User: The target is FMN reductase from Actinomycetes, possibly a single domain of it: MRLAVVTAGLRRPSSTRLLADRLTEATVAALGTATVEVIEVRDHAHDLVNHMVSGYPSDTLAPAIDAVAGAAGLIAVTPTVSASYSALFKAFFDVLEQDALRGTPVLAAATGGTARHSLVLDHAVRPLFAYLHAEVVPTTVFASPEDWGGAVAPSRLADRVTRAAEELATRMTRRGDPPPRDPYAPVPFDTLLPGA

The starting antibody Fv is: VH: EVQLVESGGGLVQPGGSLRLSCAASGFTFREYEMNWVRQAPGKGLEWVSYIILLGVLTYYADSVKGRFTISRDNAKNSLYLQMNSLRAEDTAVYYCAREKIVTYNGDFFIIFDYWGQGTLVTVSS VL: DIVMTQSPLSLPVTPGEPASISCRSSQSLSSSNGNNYLDWYLQKPGQSPQLLIYLVSKRYSGVPDRFSGSGSGTDFTLKISRVEAEDVGVYYCMQTYEWPTFGQGTRLEIK

Folding the sequences together gives this model.
């Protein structure tokens, strides 16, 4: 069973990547076993821009897109930037083919400087995946610095991580890996450009 | 107190294989990400590999990717590095290093707060 | 990869005198919160590396206050106000903005 993890942290280590790693560990624990593919979106920043202009992915971006499209489930984690998801997070999902995430179970998560930014999940992240026809699990996860070691209850974050991961694992088990792309689907205009 | 003890180094021919071990004691091993760092004789330090808490995710320097495999056994408090297709440039002292995550001013960063004594790997024909 | 460049590579010092070691990164190590991801390690003769300074200027437990660090962005400095015999060894800067990379090392020796 394949699990894709998309993380849009701007550096390593980052709170975004730390949250992604904890969600990944919890989801694999709930599945028992899984093949995990981690996509660090910042490693594809130039290729994403090139794809948005030219209409086709590089040799390194194409496998990342395919890993997400072929996954039984997705963990998607973004930092909060300007009260929204990061630009790189959005750019990665913008280059996916139509219906690539249709019916895909998604665990959506975000990080931010204060807990007040947790609404980014409801106002930006969930609507993005709704547009993509993905199935975001009911529990989303937000982490701020105080969630990792402050006086605020660290076990509350751990409990939400476990709950969200179990929700994702259950939906992944019921759905399985998506079928191969339909060979009879219309060819997108941008795949007809020279060099595609 | 906190101790990390590497073993398994030795002399091996190019193309050969070797498995390094790092025995951990004095702390709750499964609560720490772990790294391998190497130092060629008379040279500086080079990060080699990283493994997360339960071993689900692993990462490698480009120079060793596809040839080395990091693993851990939390029940035995042990970290491993399987080295295949060894080359002369892999000759080094190999250290295991404990990673500690520190938060400050809204960011996360890491330190290597404890290192083992190292084990020497020599790749020579 | 982020390249870390140290200068000087060899630093002979008279005991009691100050010492200064420079580290330059190929790209900024600064986060949007103003933190810089630069650490200093000391490897004494025959020993494994040990953490000396983290986050540019924070002394690790047990490190004497004669050690200080400064800098931001791409330029960083480790200073020893009065060098002692026990300070002999190789000093490495390390960045953790990305996967770790180390400077080449600065060998500090007593004249």
């Amino acid at each position: 069973m394949r699990l894709a993890v998309v993380t849009a942290g701007l550096r390593r280590p980052s709170s975004t990547r730390l949250l992604a790693d904890r969600l990944t560990e919890a989801t694999v624990a709930a599945l028992g076993t899984a093949t995990v593919e981690v996509i660090e979106v910042r490693d594809h920043a130039h290729d994403l821009v090139n794809h948005m202009v030219s209409g086709y992915p590089s040799d390194t971006l194409a496998p990342a897109i395919d890993a997400v499209a072929g996954a039984a489930g997705l963990i998607a984690v973004t930092p909060t930037v300007s009260a929204s998801y990061s630009a790189l997070f959005k750019a990665f999902f913008d280059v996916l083919e139509q219906d690539a995430l249709r019916g895909t179970p998604v665990l959506a998560a975000a990080t931010g400087g204060t807990a007040r930014h947790s609404l980014v999940l409801d106002h930006a992240v969930r609507p993005l995946f709704a547009y993509l026809h993905a199935e975001v699990v009911p529990t989303t996860v937000f982490a701020s610095p105080e969630d990792w070691g402050g006086a605020v209850a660290p076990s509350r974050l751990a409990d939400r991580v476990t709950r969200a991961a179990e929700e994702l694992a259950t939906r992944m088990t019921r759905r399985g890996d998506p079928p191969p792309r339909d060979p009879y689907a219309p060819v997108p205009f941008d795949t007809l450009l020279p060099g595609a | 107190e906190v101790q990390l003890v590497e073993s398994g180094g030795g002399l091996v021919q190019p193309g050969g294989s070797l498995r390094l071990s790092c025995a951990a004691s004095g702390f709750t091993f499964r609560e720490y990400e772990m790294n391998w760092v190497r130092q060629a004789p008379g040279k500086g330090l080079e990060w080699v590999s990283y493994i997360i808490l339960l071993g689900v995710l692993t990462y490698y320097a480009d120079s060793v990717k596809g040839r080395f495999t990091i693993s851990r056994d939390n029940a035995k408090n042990s970290l491993y590095l399987q080295m295949n297709s060894l080359r002369a440039e892999d000759t080094a002292v190999y250290y295991c290093a404990r990673e500690k995550i520190v938060t400050y001013n809204g960011d996360f960063f890491i330190i290597f707060d404890y290192w083992g004594q190292g084990t020497l790997v020599t790749v020579s024909s | 990869d982020i390249v870390m460049t140290q200068s000087p590579l060899s630093l002979p010092v008279t005991p009691g005198e100050p010492a200064s070691i420079s580290c330059r990164s190929s790209q900024s190590l600064s986060s949007s919160n103003g933190n810089n991801y630069l650490d200093w390690y000391l490897q004494k003769p025959g020993q494994s590396p040990q953490l000396l300074i983290y986050l540019v200027s924070k002394r690790y437990s047990g490190v004497p206050d004669r050690f200080s660090g400064s800098g931001s962005g791409t330029d960083f400095t480790l200073k020893i106000s009065r060098v002692e015999a026990e300070d002999v060894g190789v000093y490495y800067c390390m960045q953790t903005y990305e996967w770790p990379t180390f400077g080449q090392g600065t060998r500090l020796e007593i004249k």

All structures and outcomes here come from computed predictions of the interface, not from measurements.

With H: and L: marking the antibody's heavy and light chains, and each chain numbered sequentially, what does H:I110T do?

Model: H:I110T is expected to hurt. In the starting design, which is the parent here, H:I110 sits in CDR-H3 and only grazes target P13. Threonine keeps the branched shape but is smaller and carries a hydroxyl, so it may be a poorer neighbor for the nonpolar proline ring. The variant cannot be placed on the target with confidence, which leaves its contacts unknown, and the isoleucine stays.

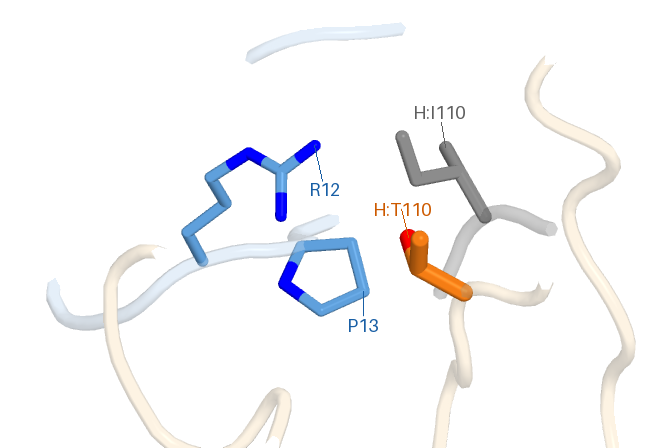
H:I110T beside target R12 and P13, with the old side chain in gray, the new one in orange and target residues in blue. These views use one predicted model apiece and draw its polar contacts as dashes; only those that persist from model to model count as bonds in the text.

User: What about H:D107P, in the same loop?

Model: It is computed to be unfavorable, so the parent is unchanged. H:D107 forms a salt bridge with target R11. Proline removes the negative charge, takes away a backbone NH and restricts the shapes CDR-H3 can adopt. With no reliable model of the variant complex, the effect of losing the charge cannot be separated from that of constraining the loop.

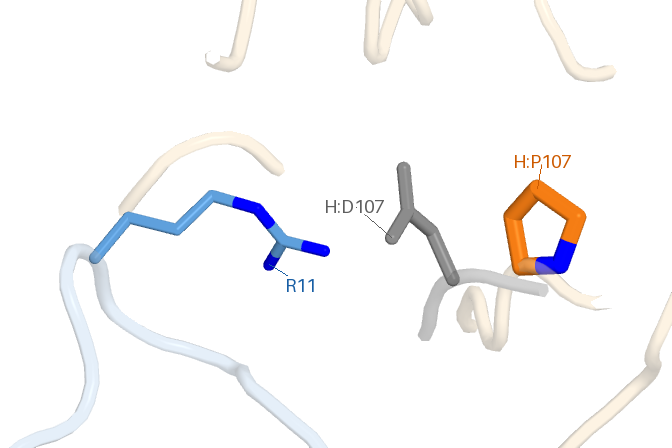
H:D107P shown with target R11.

User: How does L:E98T fare in CDR-L3?

Model: Predicted affinity decreases, and the edit is dropped. L:E98 makes a backbone-to-backbone hydrogen bond with target R12. Threonine could in principle make the same bond, so that contact does not explain the result, and the variant's placement is uncertain. Perhaps a long acidic side chain suits this arginine-rich surface better than a short neutral one.

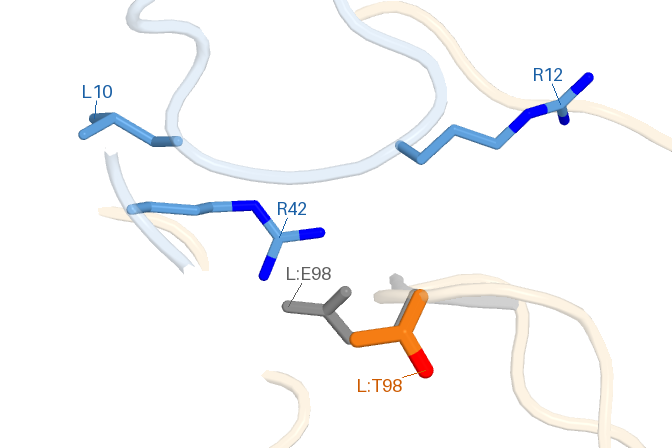
L:E98T shown with target L10, R12 and R42.

User: In CDR-H2, what happens with H:L53I?

Model: This edit is predicted to be deleterious. H:L53 rests against target R22 while its backbone hydrogen bonds to target E25, both on one helix. Isoleucine is just as large and similarly hydrophobic, but it branches at the beta carbon, next to the backbone. That shape may fit less well where the loop meets the helix, though there is no dependable pose to confirm it. The parent keeps leucine.

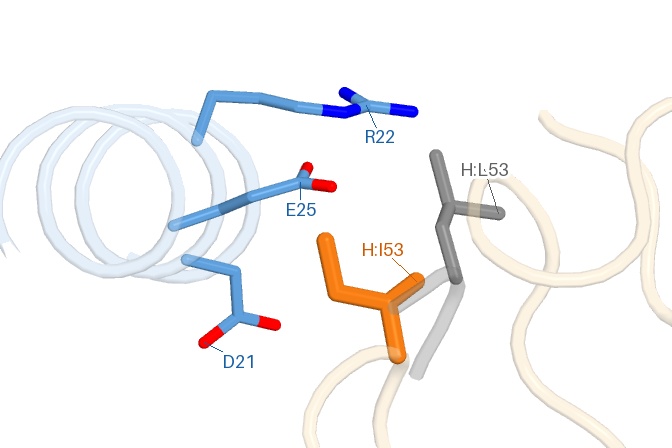
H:L53I shown with target D21, R22 and E25.

User: And H:V56G, a little further along?

Model: H:V56G is expected to hurt and is not kept. The CDR-H2 valine makes a hydrophobic contact with target V28. Glycine has no side chain to offer there, and it makes the backbone more flexible. Either change could be responsible, since the prediction does not settle on a bound arrangement for the variant.

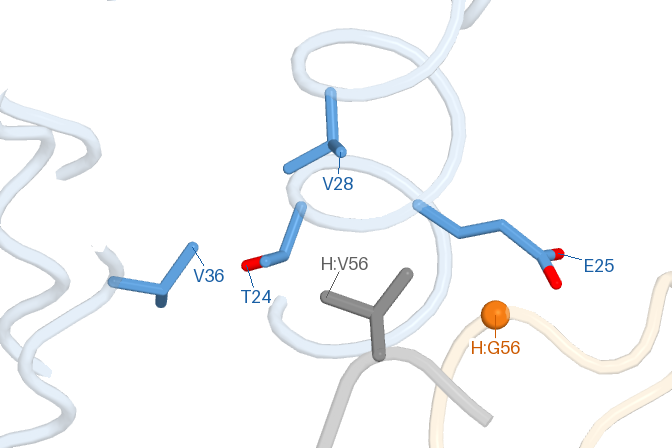
H:V56G shown with target T24, E25, V28 and V36.

User: What does H:L53V give?

Model: It is computed to be unfavorable, and leucine again stays. Valine is shorter than the leucine that lies against target R22, and its own contacts cannot be assigned with confidence. It shares beta branching with isoleucine, so the two results together suggest that this position depends on side-chain shape, and that hydrophobicity alone is not enough.

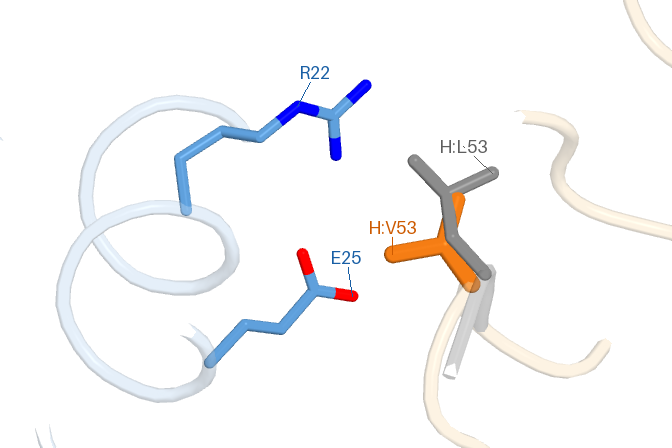
H:L53V shown with target R22 and E25.

User: How does H:Y59T compare with the parent?

Model: Predicted affinity decreases sharply, so the tyrosine is retained. H:Y59, in CDR-H2, both lies against target R17 and hydrogen bonds to it. Threonine still has a hydroxyl, but it lacks the reach and the broad ring that make tyrosine a good partner for arginine. Losing that support is a plausible cause, although the variant yields no trustworthy pose.

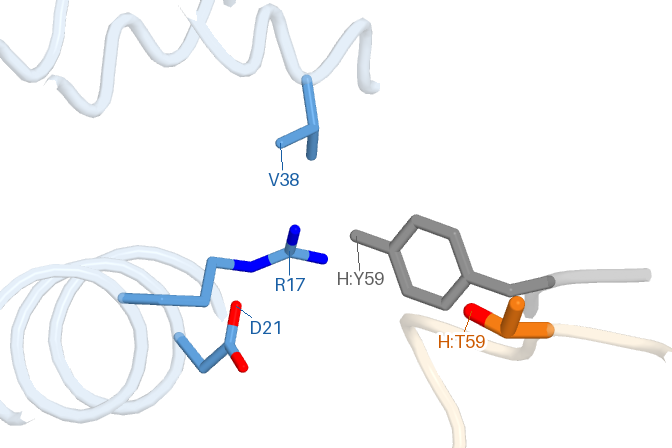
H:Y59T shown with target R17, D21 and V38.

User: And H:Y59W at that position?

Model: H:Y59W is predicted to be neutral. Tryptophan stays against target R17 but loses the hydrogen bond. Set beside the threonine result, this suggests that a large aromatic surface next to the arginine matters more than the hydroxyl does. With no clear gain, the parent keeps H:Y59.

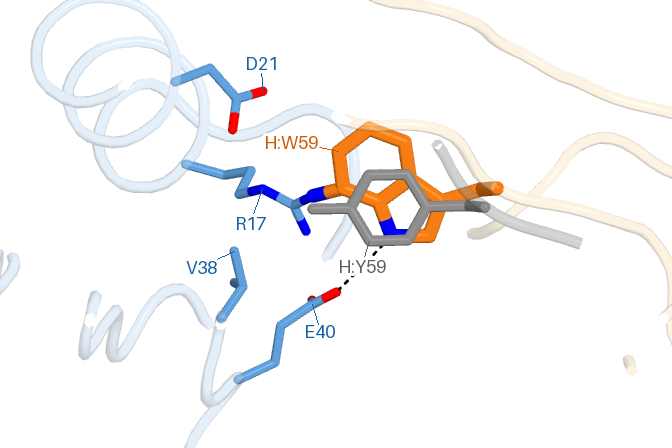
H:Y59W shown with target R17, D21, V38 and E40.

User: What is the outcome for H:I52T?

Model: It is predicted to be strongly beneficial, and this variant becomes the parent. H:I52 in CDR-H2 leans on target E25, putting a nonpolar side chain beside an acidic one. Threonine keeps that contact, adds a hydrogen bond to E25 and also touches target D21. A small hydrogen-bond donor plausibly suits this acidic stretch of helix better.

Other contacts shift too. The H:V56 backbone gains a hydrogen bond to target E25, H:L57 trades target V38 for D21, and the H:F108 backbone gains a hydrogen bond to target R11. The salt bridge from H:D107 to target R11 is lost, which suggests that it is dispensable, and that the earlier proline may have done more than remove a charge.

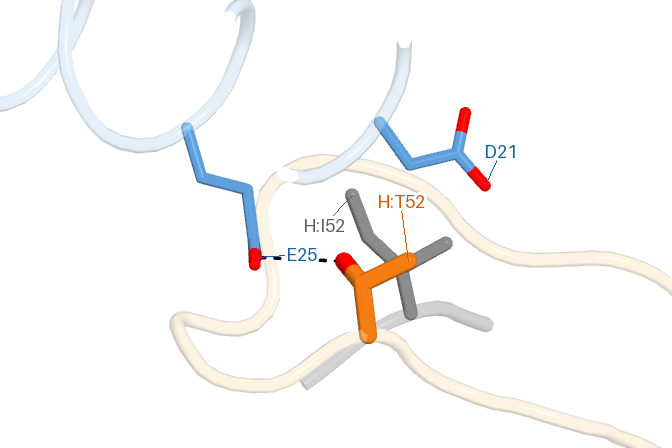
H:I52T shown with target D21 and E25.

User: On that parent, what does L:Y37R do?

Model: Predicted affinity is about unchanged, and the edit is not carried forward. L:Y37 in CDR-L1 lies along target R11 and hydrogen bonds to it, whereas arginine bonds to the backbone of target P13. Target R12 gains a contact with H:Y50 and a salt bridge with H:E99, but loses its backbone bond to L:E98. Target R11 loses its contact with L:Y97 and its bond to the H:F108 backbone. The gains and losses around this target loop appear to cancel.

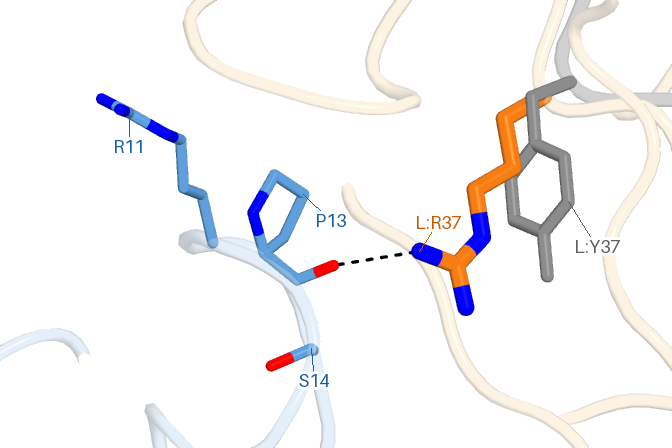
L:Y37R shown with target R11, P13 and S14.

User: How about H:L54F in CDR-H2?

Model: It is expected to make little difference, so leucine remains. Both residues sit against target E25 and hydrogen bond to it through the backbone. The larger phenylalanine also reaches target A29, and H:Y50 picks up a contact with target R12. These additions bring no clear predicted benefit, perhaps because the preserved E25 interaction is what counts at this position.

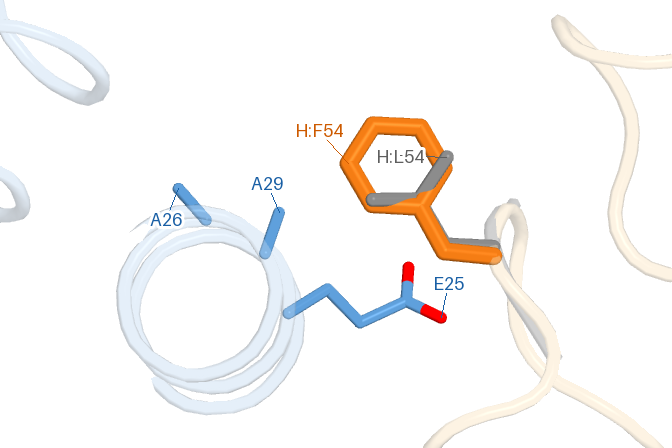
H:L54F shown with target E25, A26 and A29.

User: What happens next door with H:G55R?

Model: H:G55R is computed to be highly unfavorable and is discarded. In the parent, the H:G55 backbone is among the CDR-H2 groups that hydrogen bond to target E25. Arginine might seem a natural partner for glutamate, but glycine can adopt backbone angles that are costly for other residues. A bulky side chain may distort the turn or crowd the helix. This remains an inference, as the variant has no convincing docked model.

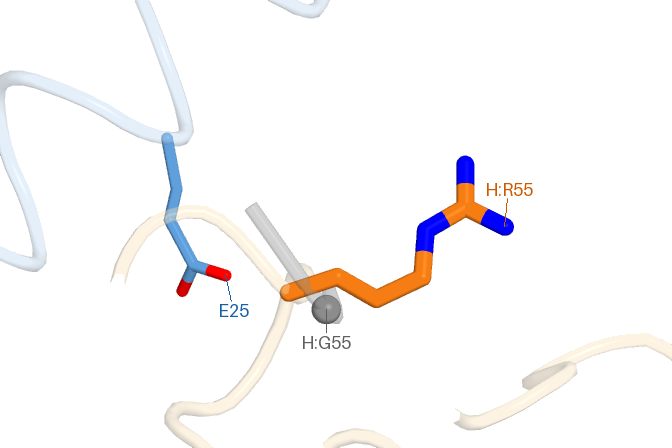
H:G55R shown with target E25, with the variant laid onto the parent's pose.

User: In CDR-H3, how does H:F108W fare?

Model: The edit is predicted to be neutral. H:F108 contacts target P13, S14, S15 and L18, and its backbone bonds to target R11. Tryptophan keeps S15 and L18 and reaches target A143, S144, P145 and W148, while giving up P13, S14 and the R11 bond. The bigger ring seems to exchange one patch for another of similar value, and the parent keeps phenylalanine.

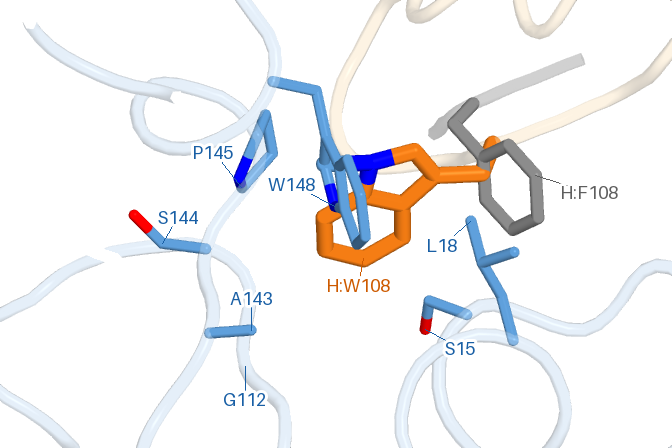
H:F108W shown with target S15, L18, G112, A143, S144, P145 and W148.

User: What does H:L57V do?

Model: Predicted affinity decreases, so the edit is left out. Leucine and valine at this CDR-H2 position both contact target D21, and the contacts therefore do not account for the difference. Valine's shorter reach or its beta branching may give a less snug fit.

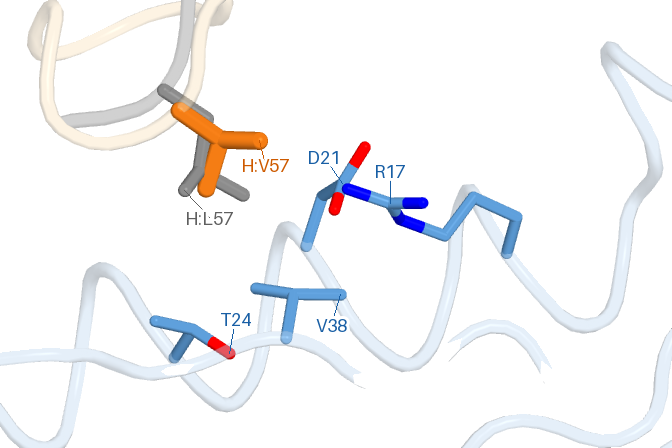
H:L57V shown with target R17, D21, T24 and V38.

User: And H:G106N?

Model: H:G106N is expected to help, and it joins H:I52T in the parent. The CDR-H3 glycine only brushes target P145, and asparagine makes similarly faint contact with target G113 and P145. The clearer change is at the neighboring H:D107, which regains its salt bridge with target R11. Replacing a flexible glycine may favor a loop shape that presents the aspartate to the arginine, making the benefit largely indirect.

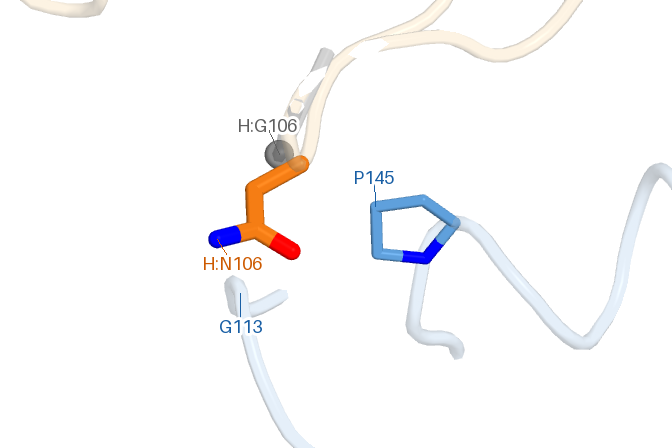
H:G106N shown with target G113 and P145.

User: Which design is best overall, and what does this target want from a binder?

Model: The best design carries H:I52T and H:G106N: VH: EVQLVESGGGLVQPGGSLRLSCAASGFTFREYEMNWVRQAPGKGLEWVSYITLLGVLTYYADSVKGRFTISRDNAKNSLYLQMNSLRAEDTAVYYCAREKIVTYNNDFFIIFDYWGQGTLVTVSS VL: DIVMTQSPLSLPVTPGEPASISCRSSQSLSSSNGNNYLDWYLQKPGQSPQLLIYLVSKRYSGVPDRFSGSGSGTDFTLKISRVEAEDVGVYYCMQTYEWPTFGQGTRLEIK

It is computed to be far more favorable than the start, with moderate confidence in the modelled interface.

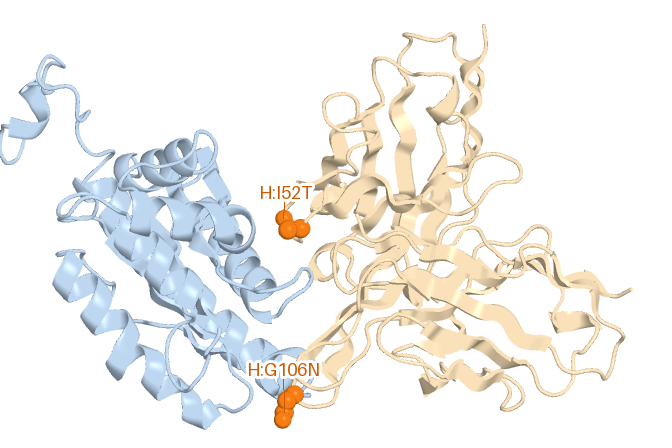
The whole final complex, with the target in pale blue, the binder in pale orange and the side chains from H:I52T and H:G106N as orange spheres.

The predictions favor a CDR-H2 that surrounds target E25 with hydrogen bonds, from a small polar side chain at H:T52 and from the backbone of H:L53 through H:V56. Around it they favor leucine at H:L53 against target R22, glycine at H:G55, valine at H:V56 against target V28, and leucine at H:L57 against target D21 and T24. An aromatic ring at H:Y59 suits target R17. H:E33 forms a salt bridge with target R22, though no variant tests it.

At the target's R11 to S14 loop, the favored design has a large aromatic at H:F108, a nonpolar H:I110 against target P13, and H:N106 beside the acidic H:D107, which pairs with target R11. L:Y37, L:Y97, L:W99 and H:Y50 supply aromatic contacts to target R11 and R12. L:E98 bonds to the target R12 backbone and forms a salt bridge with target R42, which may explain the preference for glutamate over threonine.

The predictions argue most strongly against arginine at H:G55 and against shrinking H:Y59 to threonine. They also disfavor beta-branched replacements for H:L53 or H:L57, glycine at H:V56, proline at H:D107, and threonine at H:I110 or L:E98. Larger aromatics at H:L54, H:Y59 and H:F108, like arginine at L:Y37, are tolerated but offer no predicted gain.